# Reshaping a minibinder against a NUDIX domain-containing protein

The surface this binder covers on its target, a NUDIX domain-containing protein, consists mostly of β-strands, bordered by the N-terminal tail and parts of nearby helices. It offers greasy side chains, charged groups and exposed backbone. The binder is a helical miniprotein of 76 residues.

Target sequence: MNKEVRVGVAAVILREGRILLGERIGSHGANTWATPGGHLELGESIEECAERETLEETGLTVDSFKKLAFTNDVFEKEGKHYVTLFVVASCLTGEPQVTEPNKCKQWQWFELDKLPEPLFLPLTNLLKESVDFGAIA

Starting binder: MRDRRDRDRDDREERRYLLNAMAIVELLQRAFPGQLERQLAQLFAGFRDRDSAREFARYLRERFGYDERPFRRYLQ

Co-folded model of the target and the binder:
Amino acid sequence: MNKEVRVGVAAVILREGRILLGERIGSHGANTWATPGGHLELGESIEECAERETLEETGLTVDSFKKLAFTNDVFEKEGKHYVTLFVVASCLTGEPQVTEPNKCKQWQWFELDKLPEPLFLPLTNLLKESVDFGAIA
Amino acid sequence: MRDRRDRDRDDREERRYLLNAMAIVELLQRAFPGQLERQLAQLFAGFRDRDSAREFARYLRERFGYDERPFRRYLQ
Repeated sequence: MNKEVRVGVAAVILREGRILLGERIGSHGANTWATPGGHLELGESIEECAERETLEETGLTVDSFKKLAFTNDVFEKEGKHYVTLFVVASCLTGEPQVTEPNKCKQWQWFELDKLPEPLFLPLTNLLKESVDFGAIA
Repeated sequence: MRDRRDRDRDDREERRYLLNAMAIVELLQRAFPGQLERQLAQLFAGFRDRDSAREFARYLRERFGYDERPFRRYLQ
């Protein structure tokens, strides 16, 4: 019944060497720090999903999309399995708003060498893949 | 003893996983070329039935030319 792999999109939003992360609540990975993101919907490109989820969750408009990597993420306690697609995007202006307070407590910009703990599982798995944020920035 | 309805349900779930895994591979191969092979072990680990895992391996070989030797432990 729940043996389906779902596809999520995570938006790696970079500004001046910092990444935008939010504190999750109310779902799998509650109380961890994650990028904006959500489920890939029917008929939607990966970039469209990243743009839509970022706007919905933060009010920010992003562009300059670049596909980065994917991770395979098993949330055993919750019985969920995602393939998470990471897309890098740029946001030069504006500050994030908490538009969905039942899903996110706050948004903050973090220096890439000073990330908060704990991180949402897909982001932890991404970092294990030796991703070079400097090369994409 | 498991009855016929339990086996039929298990077979449908395994088939759904197989089809889902193939759809994910099609997406990933298009969107992230060259990144898929290191993650295939986790997709193979999700099969409970070796015949389904062999079907997935055949799909990967026939569709994309992937070598099944690194994944033989899931096929035996």

Nothing here is measured: the structures are models, and every effect on binding is a computed judgment of the modelled interface. Each design is built on the best design so far and compared with it. Swaps always refer to the binder, whose starting version cannot be placed on the target with confidence.

## Design 1: F32L and R38Y

F32L with R38Y is expected to reduce affinity. The first shrinks a hydrophobic side chain in the loop between helices 1 and 2, and the second trades a positive charge on helix 2 for a ring. Neither version docks reliably, so the comparison is tentative and contacts cannot explain it.

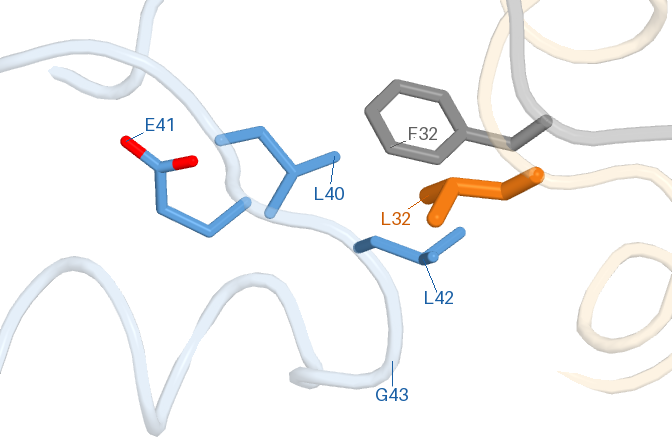
F32L near target L40, E41 and L42, with the old binder overlaid on the new pose, the old side chain gray, the new one orange and target residues blue. Only one of the repeated predictions is pictured each time, with dashes for its possible hydrogen bonds; the text follows the consensus of the predictions, so the two can differ.

## Design 2: E13Q, F32K and Q35A

These swaps are also expected to lower affinity. They neutralize an acid on helix 1, put a charge in place of the loop's ring and trim a polar side chain on helix 2. Placement remains uncertain, leaving no dependable structural explanation.

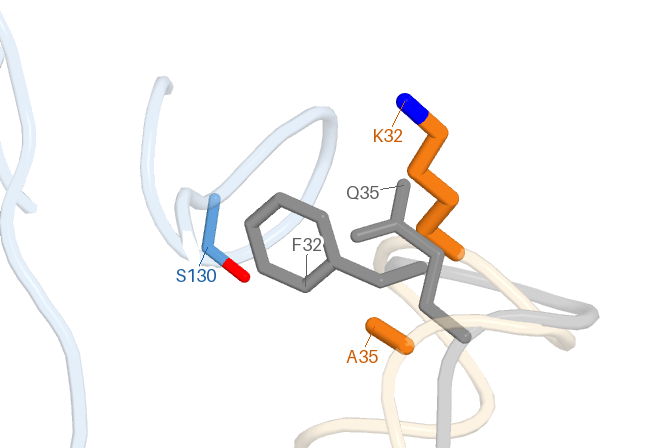
F32K and Q35A near target S130, with the old binder overlaid on the new pose.

## Design 3: F32Q and F47I

Reduced affinity is the prediction for F32Q plus F47I. Both remove aromatic rings from loops, leaving an amide at 32 and a branched hydrocarbon at 47. Again, there is no trustworthy interface to interpret.

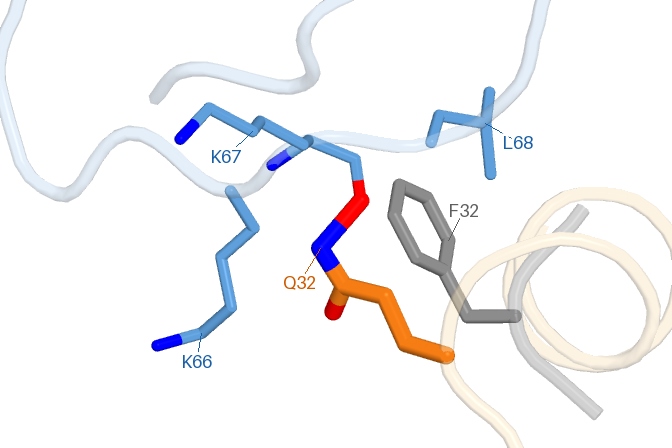
F32Q beside target K66, K67 and L68, with the old binder overlaid on the new pose.

## Design 4: L28F, F32Y and Q35N

This trio is expected to reduce affinity. Position 28 on helix 1 gets bulkier, the loop's ring gains a hydroxyl and the amide at 35 gets shorter. The changes are chemically modest, but without a settled binding mode their effects cannot be traced. The starting binder is still the best design so far.

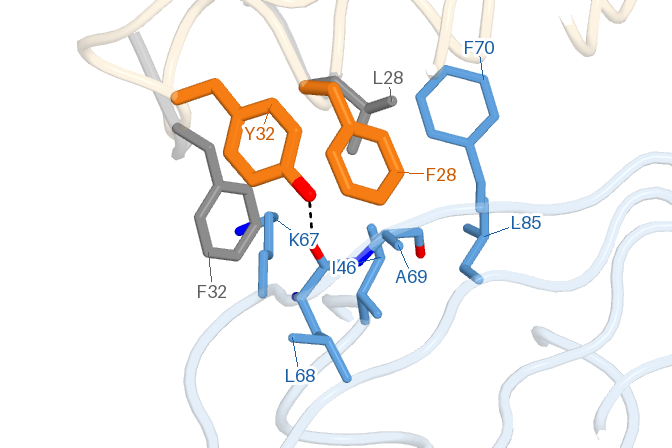
F32Y and L28F near target I46, K67–F70 and L85, with the old binder overlaid on the new pose.

## Design 5: F32Y and Q39W

Together, F32Y and Q39W are expected to enhance affinity. The binder now takes up a defined position. Its Y32 nestles against target K67, L68, A69, F70 and L85 and hydrogen-bonds to the backbone of F86. On helix 2, W39 lies against target F70 and N72.

Tyrosine plausibly suits this spot because its ring covers nonpolar surface while its hydroxyl can reach a backbone partner. Tryptophan supplies a broad face that glutamine lacks. F32Y was also in design 4, so it does not guarantee a gain, and neither swap is isolated here. Both carry forward in the best design so far.

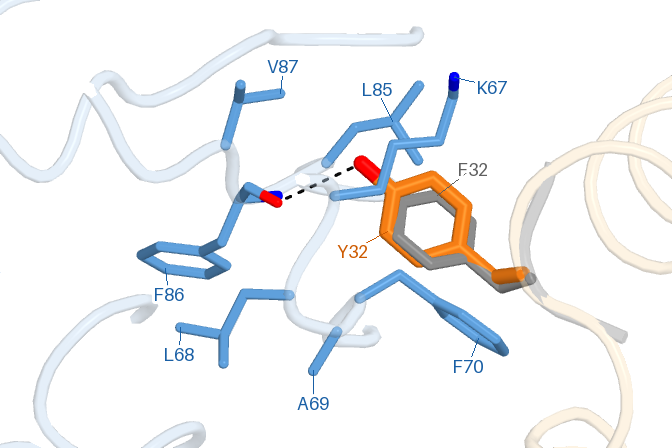
F32Y among target K67–F70 and L85–V87.

## Design 6: E13Q, Y32E and R38L

A large drop in affinity is expected from this set. Binder E13 has no steady partner at this stage, but Y32 fills the site beside target F70, and R38 forms a salt bridge with target E129. Glutamate brings a charge to largely nonpolar surroundings, and leucine cannot form the salt bridge. Either could explain why the binder no longer docks convincingly.

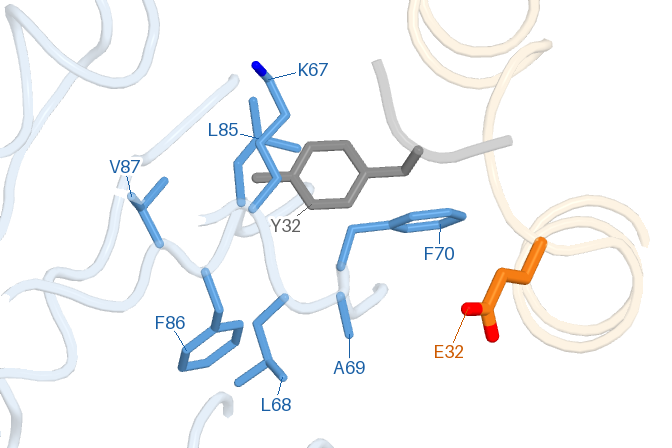
Y32E overlaid on the earlier design's pose, among target K67–F70 and L85–V87.

## Design 7: E13K, I24L and R48T

Affinity is expected to fall with these swaps, and the placement becomes unreliable. Of the replaced residues, only I24 on helix 1 has steady contacts, with target V5, V7 and V83. Leucine is similarly greasy but branches farther from the backbone, so it may fit these valines less well. The charge changes at 13 and 48 could also contribute.

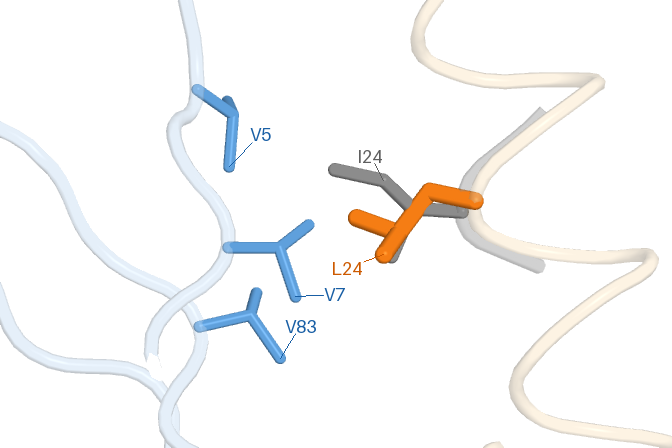
I24L beside target V5, V7 and V83.

## Design 8: Y32M, R38V and Q42H

This combination is expected to reduce affinity sharply. Methionine lacks the ring and hydroxyl of Y32, valine cannot pair with target E129, and histidine alters the helix 2 side chain that hydrogen-bonds to target N72. Several polar interactions are at risk together, and the model loses its defined binding mode.

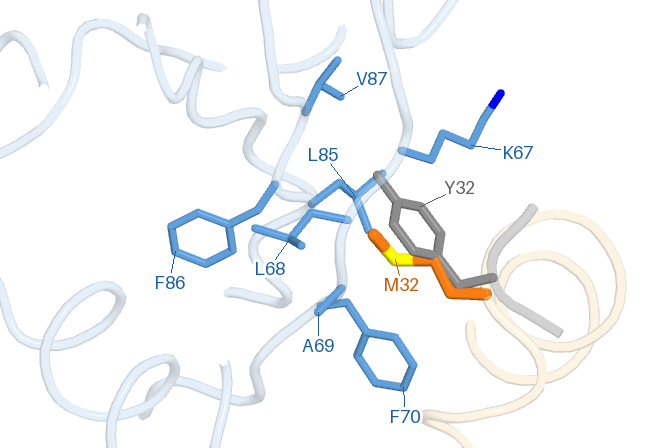
Y32M overlaid on the earlier design's pose, among target K67–F70 and L85–V87.

## Design 9: L27V, L28M and R38Y

Much lower affinity is predicted here too. On helix 1, L27 only grazes target V7 and L85, while L28 rests on F70 and V83. The replacements stay hydrophobic but change shape, and Y38 gives up the charge that pairs with target E129. Docking becomes uncertain. Designs 6, 8 and 9 all remove R38, which suggests that its salt bridge helps without proving it.

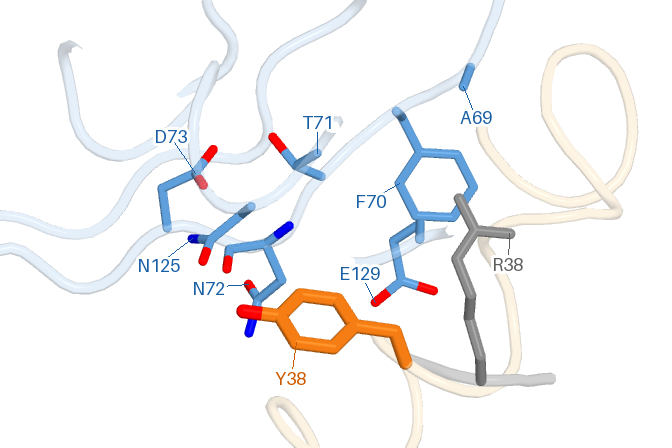
R38Y overlaid on the earlier design's pose, near target A69–D73, N125 and E129.

## Design 10: A21L, F47L and R48K

These swaps are expected to enhance affinity substantially. None of the old residues has a steady target contact. Afterwards, L21 on helix 1 brushes target V5, and L47 and K48, in the loop after helix 2, lightly touch target K3.

Elsewhere, binder Y17 gains contact with target E4, and Q35 gains a hydrogen bond to the backbone of target F70. Binder N20 and Q42 lose their packing against V5 and N72, respectively, but retain hydrogen bonds there. The new side chains' faint contacts hardly explain so large a gain, and a subtle reseating of the helices is one possibility. All three swaps carry forward in the best design so far.

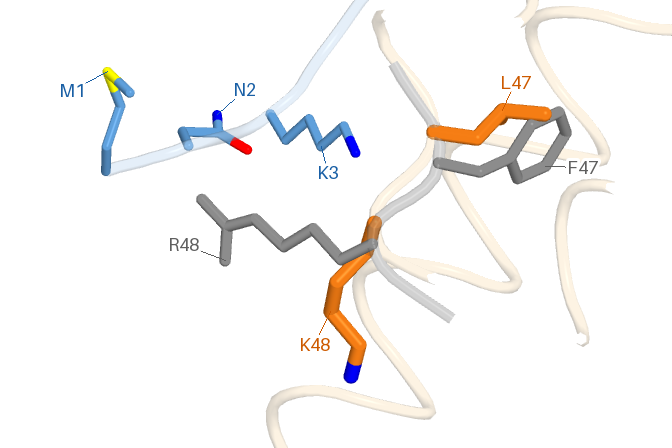
R48K and F47L beside target M1, N2 and K3.

## Design 11: A31N and Q35F

This pair is expected to reduce affinity greatly. At the end of helix 1, N31 keeps alanine's contact with target K67, adds a hydrogen bond to it and reaches I46. F35 still touches target F70, but loses glutamine's contact with A69 and its hydrogen bonds to the L68 and F70 backbone. Binder R38 also stops packing against E129, and W39 against T71.

A phenyl ring cannot satisfy exposed backbone groups, so losing the amide at 35 probably outweighs anything gained at 31.

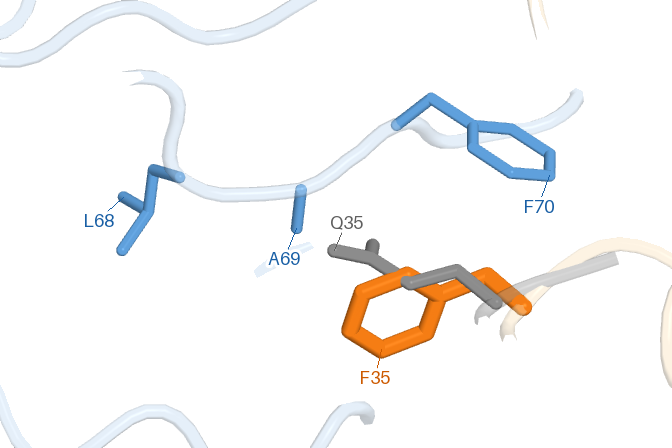
Q35F beside target L68, A69 and F70.

## Design 12: I24F and Y32M

A steep loss of affinity is expected, and the binder cannot be placed reliably. Phenylalanine may be too bulky for the target valines that I24 covers, while methionine again removes the ring and hydroxyl at 32. Both replacements are hydrophobic, so greasiness alone appears insufficient.

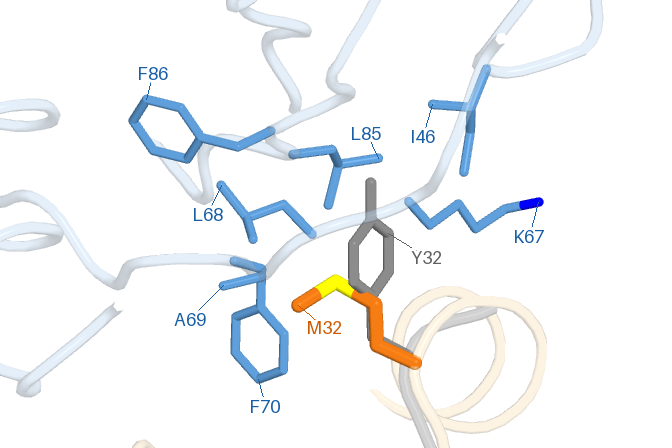
Y32M overlaid on the earlier design's pose, near target I46, K67–F70, L85 and F86.

## Design 13: Y17R, A31S and L36T

The prediction for this set is strongly reduced affinity. On helix 1, Y17 lies across target K3, E4 and V5, whereas R17 finds no steady partner. S31 retains the contact with target K67, but the smaller, more polar T36 on helix 2 loses leucine's contact with F70.

Binder E14 also loses its salt bridge to K3, and Q35 loses its L68 hydrogen bond and A69 contact. Added packing by L21 on V5 and Q42 on N72 apparently cannot compensate for loosening both the tail and the strand.

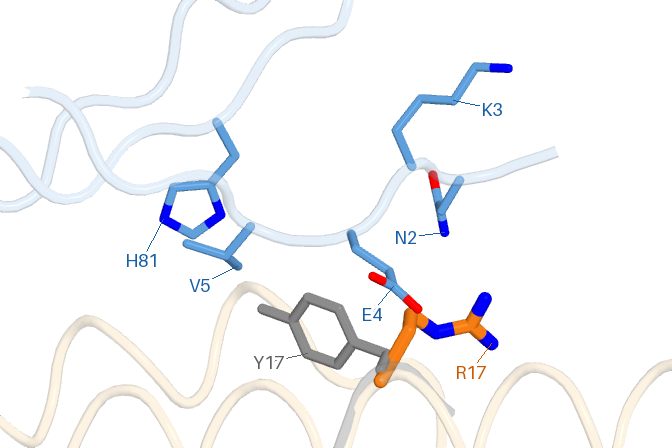
Y17R near target N2–V5 and H81.

## Design 14: N20D, L36A and L43H

Affinity is expected to drop markedly, with no dependable docking. N20 on helix 1 hydrogen-bonds to the backbone of target V5, and aspartate cannot donate such a bond as asparagine can. Alanine shortens the side chain resting on target F70, while histidine adds polarity where L43 skims target N72. These changes might also disturb the binder's own helix packing.

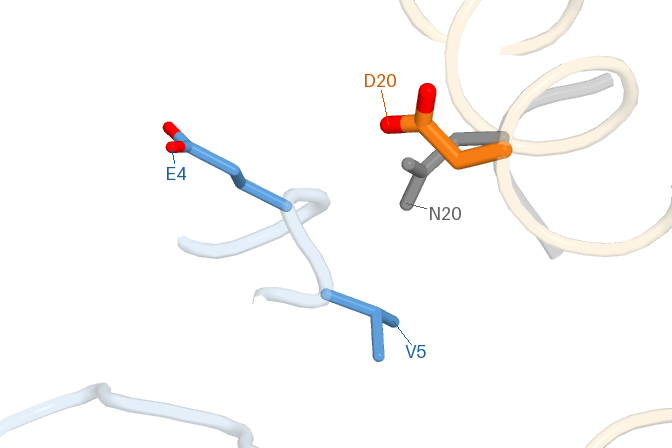
N20D beside target E4 and V5.

## Design 15: Y17D and L28N

These swaps are expected to cut affinity severely. Helix 1 exchanges the ring covering target K3–V5 and the leucine covering F70 and V83 for short polar side chains. The loss of nonpolar surface at both sites is a likely reason the model can no longer position the binder.

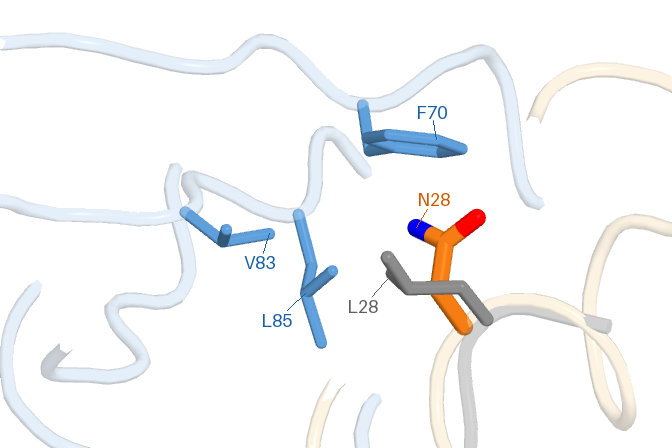
L28N overlaid on the earlier design's pose, beside target F70, V83 and L85.

## Design 16: Y17D and N20D

Here again, a large reduction in affinity is expected. The swaps remove the ring lying on the target's tail and the amide bonded to its V5 backbone. Both aspartates would also sit near target E4, so repulsion may contribute to the uncertain docking.

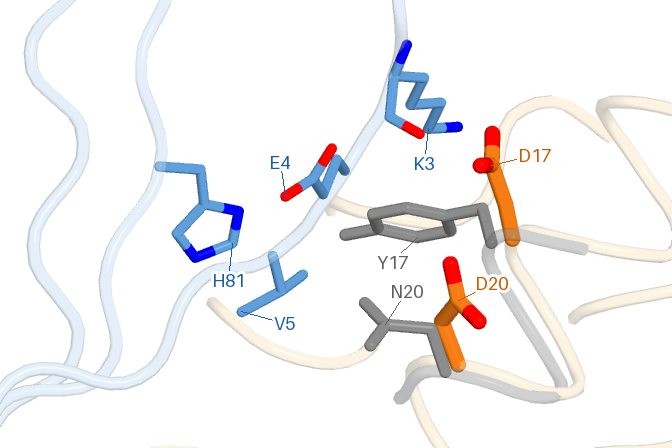
Y17D and N20D overlaid on the earlier design's pose, near target K3–V5 and H81.

## Design 17: L27R, Y32S and Q42K

This trio is expected to reduce affinity considerably, and placement is again doubtful. L27 sits loosely among target V7, L40, I46 and L85, probably a poor environment for arginine's charge. Serine is too short to fill the space Y32 occupies, and lysine changes the reach and charge of the side chain bonded to target N72.

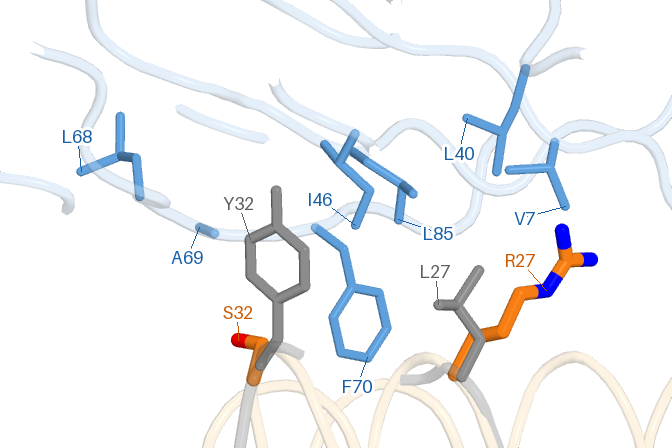
Y32S and L27R overlaid on the earlier design's pose, near target V7, L40, I46, L68–F70 and L85.

## Design 18: L27Y and Y32E

Far lower affinity is the expectation for this pair. Tyrosine at 27 could in principle tighten leucine's light hydrophobic contacts, but it arrives with glutamate replacing the ring at 32. No reliable binding mode emerges, as in design 6, and the effect of Y27 alone remains unknown.

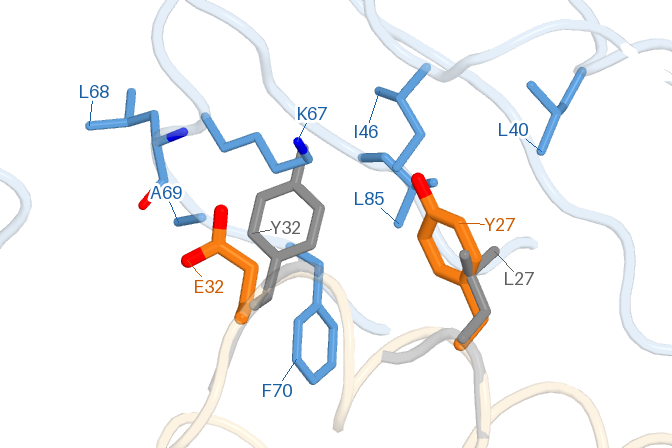
Y32E and L27Y overlaid on the earlier design's pose, near target L40, I46, K67–F70 and L85.

## The resulting binder

Design 10 is the best overall, carrying A21L, F32Y, Q39W, F47L and R48K. Its interface is modelled with confidence, and its predicted affinity is far above that of the starting binder.

Final sequence: MRDRRDRDRDDREERRYLLNLMAIVELLQRAYPGQLERWLAQLFAGLKDRDSAREFARYLRERFGYDERPFRRYLQ

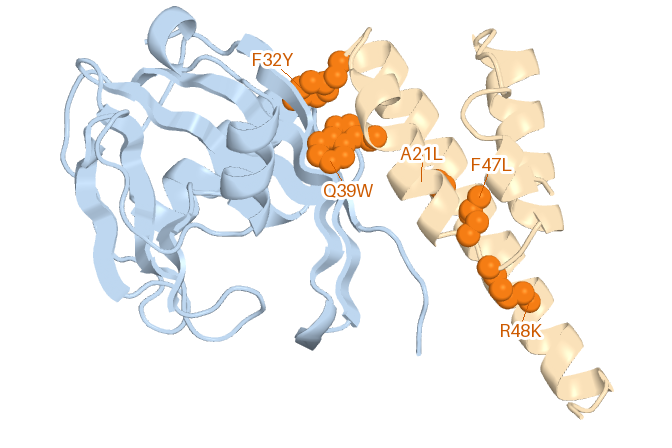
The whole final complex, with the target pale blue, the binder pale orange and side chains that differ from the start as orange spheres.

## What this target wants from a binder

The predictions favor hydrophobic cover around target F70, combined with hydrogen bonds to the nearby backbone. Binder Y32 supplies both, reaching the F86 backbone. So does W39, which bonds to the F70 backbone and spreads over F70, T71, N72 and E129. L28 and L36 flank F70 with aliphatic side chains, and I24 fits against target V5, V7 and V83.

Around this core, the models favor amides at binder positions 20, 35 and 42, bonding to the V5 backbone, the L68 and F70 backbone, and N72, respectively. Arginine at 38 suits target E129. At the target's tail, Y17 provides a flat contact surface, while E13, E14 and the backbone of G46 make polar contacts with K3. L21, L47 and K48 are worth keeping as a group, though their role is unclear.

The predictions argue against replacing Y32, putting charged or short polar residues at 17, 28 or 36, reshaping I24, adding an acid at 20 or trading the Q35 amide for a ring. Every design changes several residues at once, so these preferences are inferences about individual positions.